# A minibinder at the surface of a branched-chain amino acid transport ATP-binding protein

The target was the branched-chain amino acid transport system ATP-binding protein from Actinomycetes.

Target sequence: MDTALLVEQFSVWRGRSEIVRSIDLTIPGGSLVALVGSNGAGKTTFIEGVLGILPTRATRFELFGEDVRGRKPWDLVNGGLVVVPQERRLFPAMTVEENLDIVQTKGAKAGGARFSRDELYDLFPRLQERATNFAGTLSGGERSMLAIARGLALQPRLLILDEPSLGLAPVVIDSIMATIREISATGLSILLVEQNVHQALSMSSWAHVLDAGAVIASESSDDLRDSPLLESGYLGAVPTGEEKGVG

Starting minibinder sequence: MKLTEEEKEKLYQKFSKHFNKYLISEGRDGPVGDPTIKAMLRKAFDLAVKRGIVDLEELVDSAKSFFALI

Structure prediction before any mutation:
């Protein structure tokens, strides 16, 4: 079985606080899986735990079938785990081309997805148009595109996208999501971390719902779309008072 | 760019040392043992200096942000 990520009873601490509380989560190889939850549900803490940046505990923690408990952050990243962060973290004083140049190496990474510069620009034509522009002059959507392209240049085996649509206009979100589908179609394993549950479900085959550090649902995206969790409005709903109704 | 090659190399050694200290303080191994990260760090430094960023603190802060999750 080709499993990109498997965690069992996985906990993550920030300081003395257990923010992610003994969760189970699986990403099958070659799949696009969603992790959804409101702001503050623990999504970024989970990502930082998987990266080995924050203290963790787990009964199982495997990347591509290998036990990685106790592995150092660089060992995980070198093993093909790539995160596109919510804050984008680009070099604003460098051009689009230069931001990609820093991370794009000539050598093939074992098991990693490989994208040439031409292929990256084919996925993101707006970046090609802006290749000589400083990253600091890009729109929010263009910055999100560049952050994703940088992640692809790192030859990922598992690509984690941390709220790539945050703060973007609907037409820009549609464009980015269409490109993520294109990337997924190459067979790259993707974890899409989003607050917008409906959008994440439209993209994914399976979803894990995170609330207050716990996985409260783990279902196919089709099943979750029809779930009482969405009908009650629990995930980002406006009438919050109905959440504790008898449903 | 106004640095001689010797001045640039001395600046790089200071930059690399401070960045590695940062990684260690975060509980991460520094990039000293990994040639891929070393090459990325060197390239980022060279490009920043080419753009006139020669202040050590600014160089280190930019690298911290860029490499935070790499």
């Amino acid at each position: 079985m080709d499993t990109a990520l498997l965690v069992e009873q996985f906990s993550v601490w920030r300081g003395r606080s257990e923010i992610v509380r003994s969760i189970d989560l699986t990403i099958p190889g070659g799949s696009l899986v969603a992790l959804v939850g409101s702001n503050g549900a623990g999504k970024t803490t989970f990502i930082e735990g998987v990266l080995g940046i924050l203290p963790t505990r787990a009964t199982r923690f495997e990347l591509f079938g290998e036990d990685v408990r106790g592995r150092k952050p660089w060992d995980l990243v070198n093993g093909g785990l790539v995160v596109v962060p919510q804050e984008r973290r680009l070099f604003p004083a460098m051009t689009v081309e230069e931001n990609l140049d820093i991370v794009q190496t000539k050598g093939a990474k074992a098991g990693g997805a490989r994208f040439s510069r031409d292929e990256l620009y084919d996925l993101f034509p707006r970046l090609q148009e802006r290749a000589t522009n400083f990253a600091g002059t890009l729109s929010g959507g263009e910055r999100s595109m560049l952050a994703i392209a940088r992640g692809l240049a790192l030859q990922p085996r598992l690509l984690i996208l941390d709220e790539p649509s945050l703060g973007l206009a609907p037409v820009v979100i549609d464009s980015i999501m269409a490109t993520i589908r294109e990337i997924s179609a190459t067979g790259l394993s993707i974890l899409l971390v989003e607050q917008n549950v409906h959008q994440a479900l439209s993209m994914s085959s399976w979803a894990h719902v995170l609330d207050a550090g716990a996985v409260i649902a783990s279902e196919s995206s089709d099943d979750l779309r029809d779930s009482p969790l969405l009908e009650s409005g629990y995930l980002g709903a406006v009438p919050t008072g109905e959440e504790k109704g008898v449903g | 760019m106004k640095l001689t090659e010797e001045e640039k190399e001395k600046l790089y050694q200071k930059f690399s040392k401070h960045f590695n200290k940062y990684l260690i303080s975060e509980g991460r191994d520094g990039p000293v043992g990994d040639p891929t990260i070393k090459a990325m760090l060197r390239k980022a430094f060279d490009l920043a200096v080419k753009r006139g960023i020669v202040d050590l603190e600014e160089l280190v802060d930019s690298a911290k942000s860029f490499f935070a999750l790499i």

Every structure and every effect on binding described here was computed, not measured.

## The binder's second helix and its loops

The first step made the swap M40L in the binder's second helix, and predicted affinity fell sharply. M40 had rested against a hydrophobic patch formed by the target's I102, V103 and L154; with leucine, no reliable binding arrangement emerged. Leucine is also hydrophobic, but it is shorter and branched, so the patch may have needed methionine's reach and flexibility. The starting design remained the baseline, the best design so far.

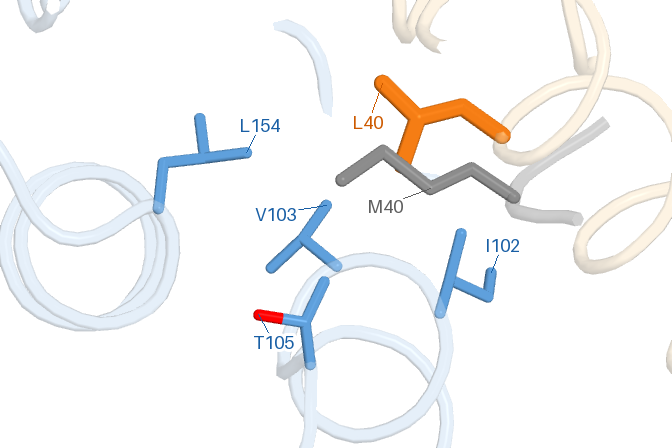
M40L beside the target's I102, V103, T105 and L154, with the old side chain in gray, the new one in orange and target residues in blue. Dashes in these pictures mark polar contacts in a single prediction; a bond that most other predictions lack is treated as absent in the text.

The next step paired two binder loop swaps, I53Y and A68W, which came out far behind in the prediction and were dropped. Y53 leaned on the target's A93, which the isoleucine had only grazed, and W68 reached the target's E48 while keeping alanine's contact with R89. However, the binder shifted, and despite some new contacts elsewhere, its F66 lost the target's L90 and V103. The added bulk may have unseated it, though neither swap could be blamed alone.

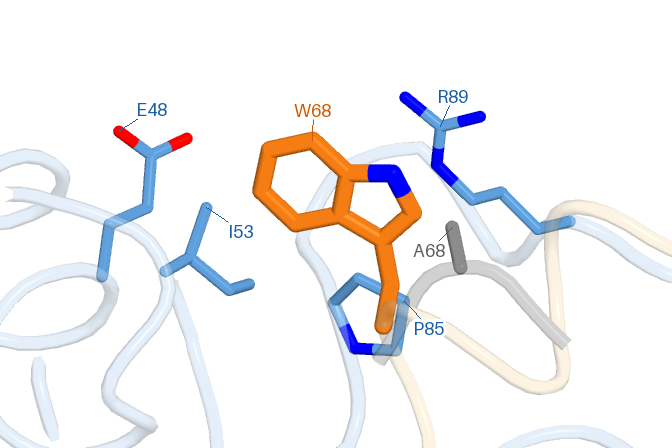
A68W with the target's E48, I53, P85 and R89.

D29A, in a binder loop, left predicted affinity about level and was not kept. D29 had lain against the target's K72, whereas alanine found no lasting partner; nearby, the binder's P31 gained contact with the target's W74. An acid beside a lysine can look important, but this pairing apparently contributed little, or was easily compensated.

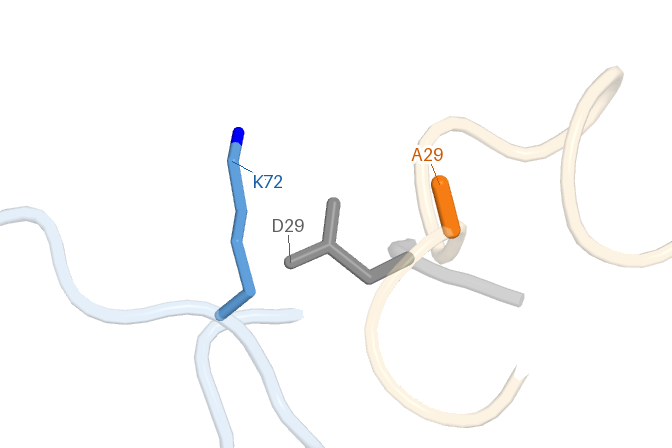
D29A next to the target's K72.

The neighboring loop swap R28F was strongly disfavored by the calculation and set aside. R28 had touched the target's P73, and phenylalanine extended that contact to the target's I53 and W74. Elsewhere, the binder's I70 gained the target's V77, but its K43 left D101, and its F66 lost both L90 and a backbone hydrogen bond to R150. The extra local packing may have come at the expense of better interactions farther away.

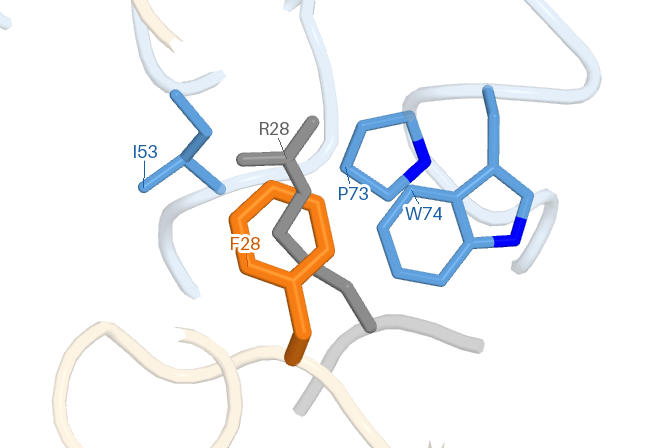
R28F among the target's I53, P73 and W74.

D34L, another loop swap, was computed to be roughly neutral, so the baseline stood. D34 had both touched the target's W74 and hydrogen-bonded to it. Leucine kept the packing without the bond, and the binder's K43 lost contact with the target's D101. The hydrogen bond therefore seemed dispensable, perhaps because a nonpolar surface against the indole ring served equally well.

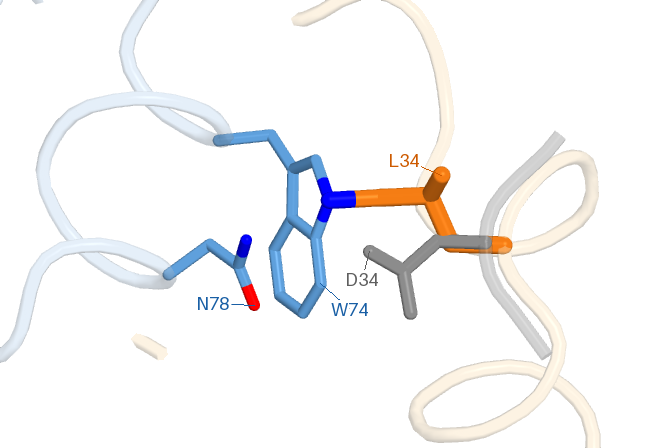
D34L with the target's W74 and N78.

## The binder's tail and third helix

With L69Y, in the binder's C-terminal tail, predicted affinity rose. Leucine had contacted the target's L51 and P85. Tyrosine retained both, spread onto the target's E48, I53 and V83, and formed a hydrogen bond to E48. A largely nonpolar site with an acid at its edge plausibly suited tyrosine, whose ring can cover hydrophobic surface while its hydroxyl donates to a carboxylate. The Y69 design became the baseline.

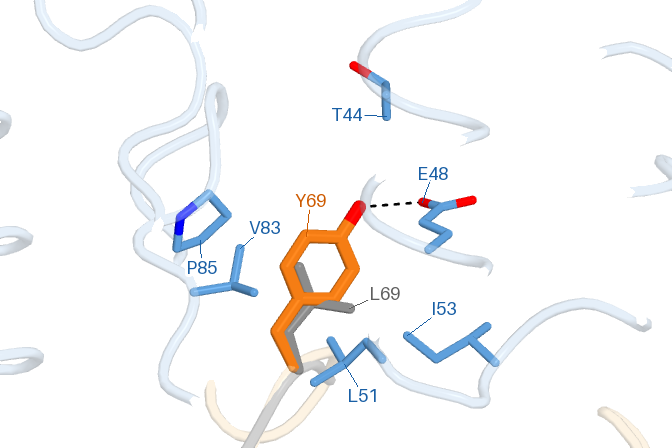
L69Y amid the target's T44, E48, L51, I53, V83 and P85.

Y69Q, at the same position, came out far behind that new baseline in the prediction. Glutamine held on only to the target's L51 and made no hydrogen bond to E48. Although glutamine can donate hydrogen bonds, it lacks a broad nonpolar face, which suggested that tyrosine's advantage depended on the ring filling the site and positioning the hydroxyl. Y69 stayed.

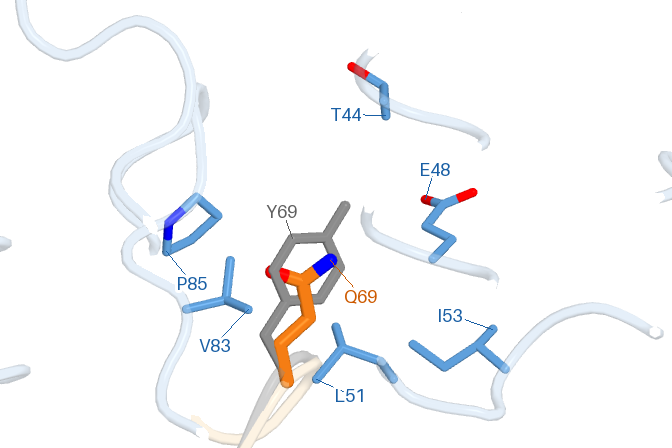
Y69Q with the target's T44, E48, L51, I53, V83 and P85.

The following step combined E26D in the first helix with F66L in the third, and predicted affinity fell steeply. E26 had only brushed the target's I53, and D26 had no stable contact. F66 had nestled among the target's L90, F91, I102, V103 and R150, with a backbone hydrogen bond to R150; leucine kept only F91. The binder moved, and its Y69 lost the hydrogen bond to the target's E48. Removing the well-surrounded ring was the likelier cause, although the pairing left that unproven. Neither swap was retained.

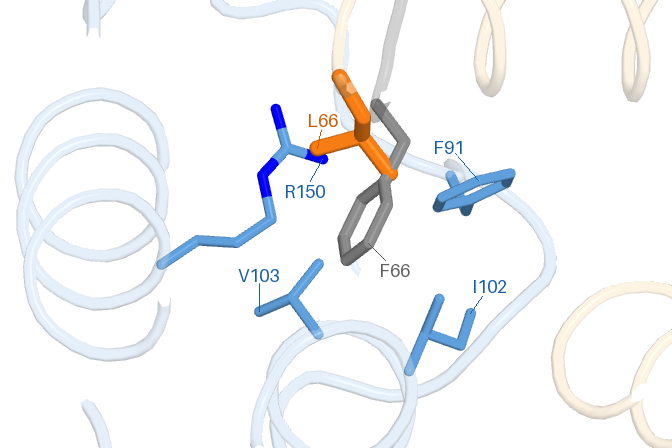
F66L near the target's F91, I102, V103 and R150, with the old binder laid onto the new pose.

S62G, also in the third helix, was favored by the calculation and joined Y69 in the baseline. Serine had pressed against the target's F91, which glycine scarcely reached, and the binder's V32 gained contact with the target's W74. These contacts did not clearly explain the gain, particularly as glycine usually destabilizes a helix. One possibility was that removing the side chain relieved crowding beside F91.

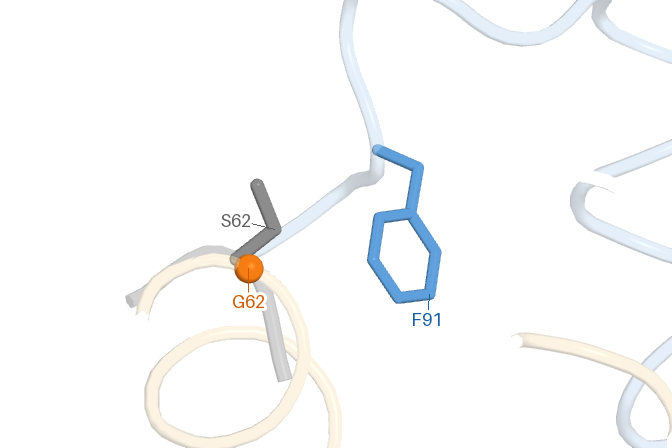
S62G beside the target's F91.

## Around the target's W74 and E98

I37F in the second helix and R51H at its far end were computed to be favorable together, and both entered the baseline. F37 lay against the target's W74, as isoleucine had, but offered an aromatic partner for the indole. R51 had formed a salt bridge with the target's E98 and touched F134; histidine kept F134, hydrogen-bonded to E98 and packed against both E98 and M94. Contacts around W74 also rearranged, with the binder's P31 and D34 engaging it as L23 and D29 withdrew. A closer fit at either site could have accounted for the gain, so the credit belonged to the pair.

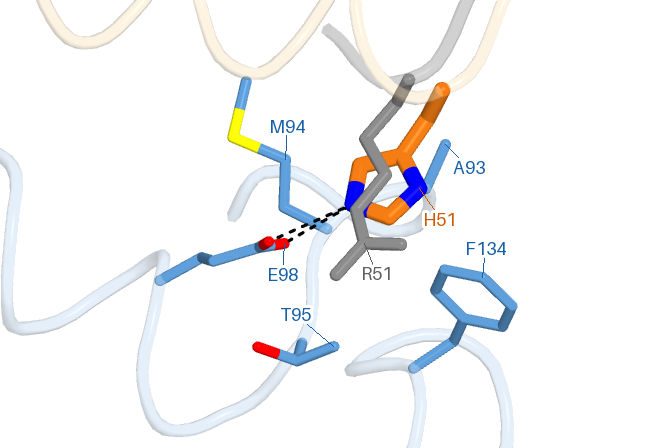
R51H with the target's A93, M94, T95, E98 and F134.

The double swap F66W and I70W, in the third helix and tail, was disfavored by the calculation and left out. W66 kept phenylalanine's packing partners and added the target's N99, but lost the backbone hydrogen bond to R150. W70 preserved isoleucine's contacts with the target's W74 and L154, including a backbone-to-backbone hydrogen bond with W74, and added V77 and V103. Meanwhile, the binder's T36 and F67 lost the target's W74 and I102, respectively. The larger rings may have displaced their neighbors, but their separate effects were unresolved.

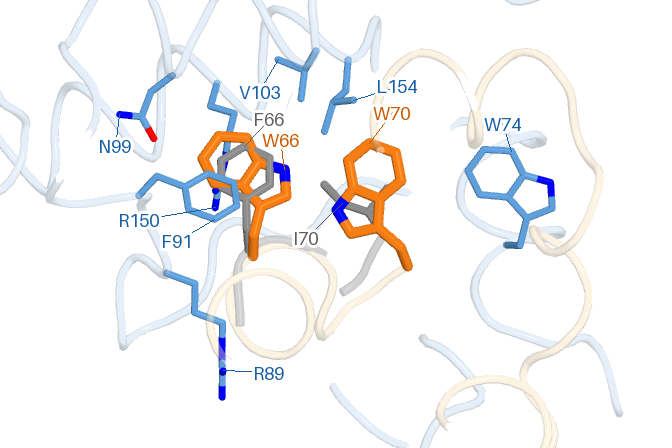
F66W and I70W among the target's W74, R89, F91, N99, V103, R150 and L154.

## Along the binder's third and second helices

E57D, in the third helix, made no appreciable difference to predicted affinity and was not adopted. Neither glutamate nor aspartate touched the target consistently. Shortening a side chain outside the interface while preserving its charge presumably changed little that the target encountered.

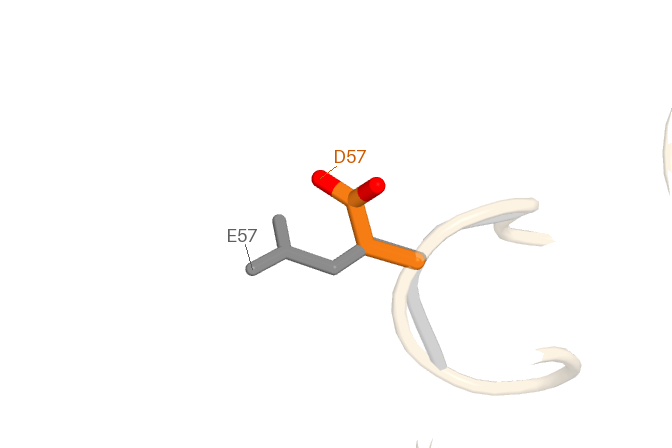
E57D on the binder, with no target residue close enough to be drawn.

Farther along that helix, S65D came out about even in the prediction, leaving S65 in the baseline. Serine had only skimmed the target's R89, whereas aspartate settled against it and formed a salt bridge. Charged groups must give up some of their interactions with water to pair, and that cost may have offset the attraction.

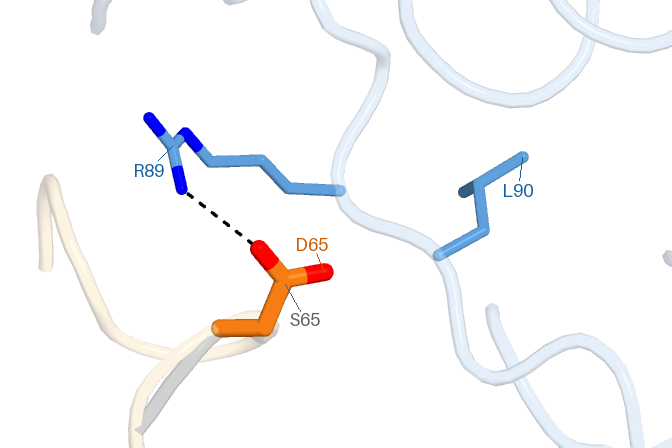
S65D alongside the target's R89 and L90.

A44F, in the second helix, was computed to be essentially neutral and was not carried forward. Alanine had contacted the target's F91 and I102. Phenylalanine kept both and added M94, while the binder's I53 gained contact with F91. There was evidently room for a ring, but the contacts did not reveal why the extra packing brought no benefit.

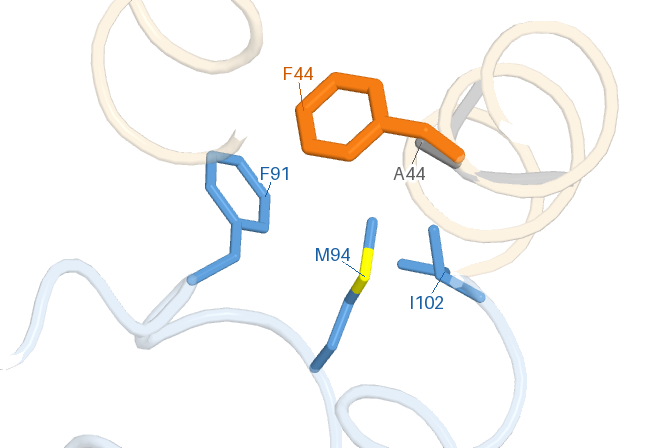
A44F against the target's F91, M94 and I102.

When M40V and L47F were made together in the second helix, predicted affinity fell, and the baseline was retained. M40 had spanned the target's W74, I102 and V103, but valine reached only I102. F47 kept leucine's contacts with the target's M94, E98 and I102 and added D101, whose backbone also accepted a hydrogen bond from the binder's K43. Lost reach at position 40 would agree with the earlier M40L result, although a cost from F47 could not be excluded.

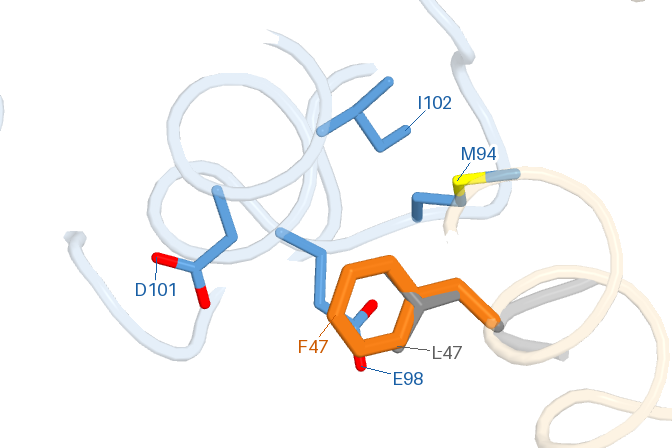
L47F with the target's M94, E98, D101 and I102.

## The interface as a whole

The best design carried I37F, R51H, S62G and L69Y. It came out far ahead of the starting design in the prediction, and its interface was modelled with confidence.

Final minibinder sequence: MKLTEEEKEKLYQKFSKHFNKYLISEGRDGPVGDPTFKAMLRKAFDLAVKHGIVDLEELVDGAKSFFAYI

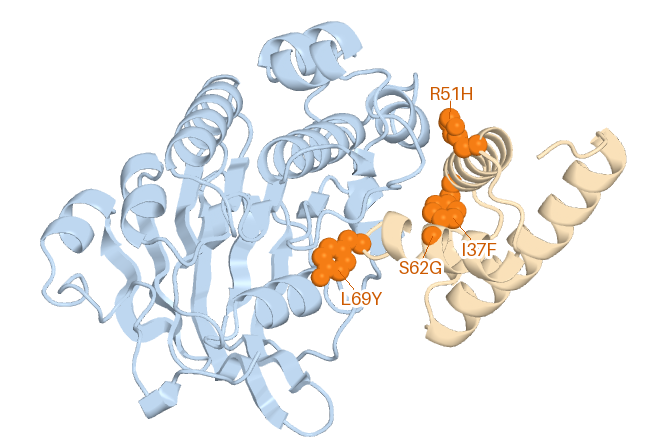
The whole final complex, with the target in pale blue, the binder in pale orange and the side chains that differ from the start as orange spheres.

The predictions favored a binder that covered the target's hydrophobic surface around F91, I102 and V103 with closely fitted side chains. On the binder, that meant a long, flexible methionine at 40 and, judging from paired swaps, phenylalanine at 66, supported by A44, L47 and F67. At 69 they favored tyrosine over leucine and especially glutamine, its ring covering the target's L51, I53, V83 and P85 while it hydrogen-bonded to E48. They also preferred glycine to serine at 62 and, as a pair, F37 against the target's W74 with H51 against its M94, E98 and F134.

The calculation was largely indifferent to removing the binder's acids at 29 and 34, adding a salt bridge at 65 or enlarging residue 44. What it counseled against was a shorter, branched residue at 40, a small polar replacement for the ring at 69, and phenylalanine at 28. The combinations that resized residue 66 or put large aromatics at 53 and 68 were disfavored too. Added bulk often gained local contacts while predicted affinity fell, so the predictions favored preserving the fit of the binder's M40, F66 and Y69 over simply touching more of the target.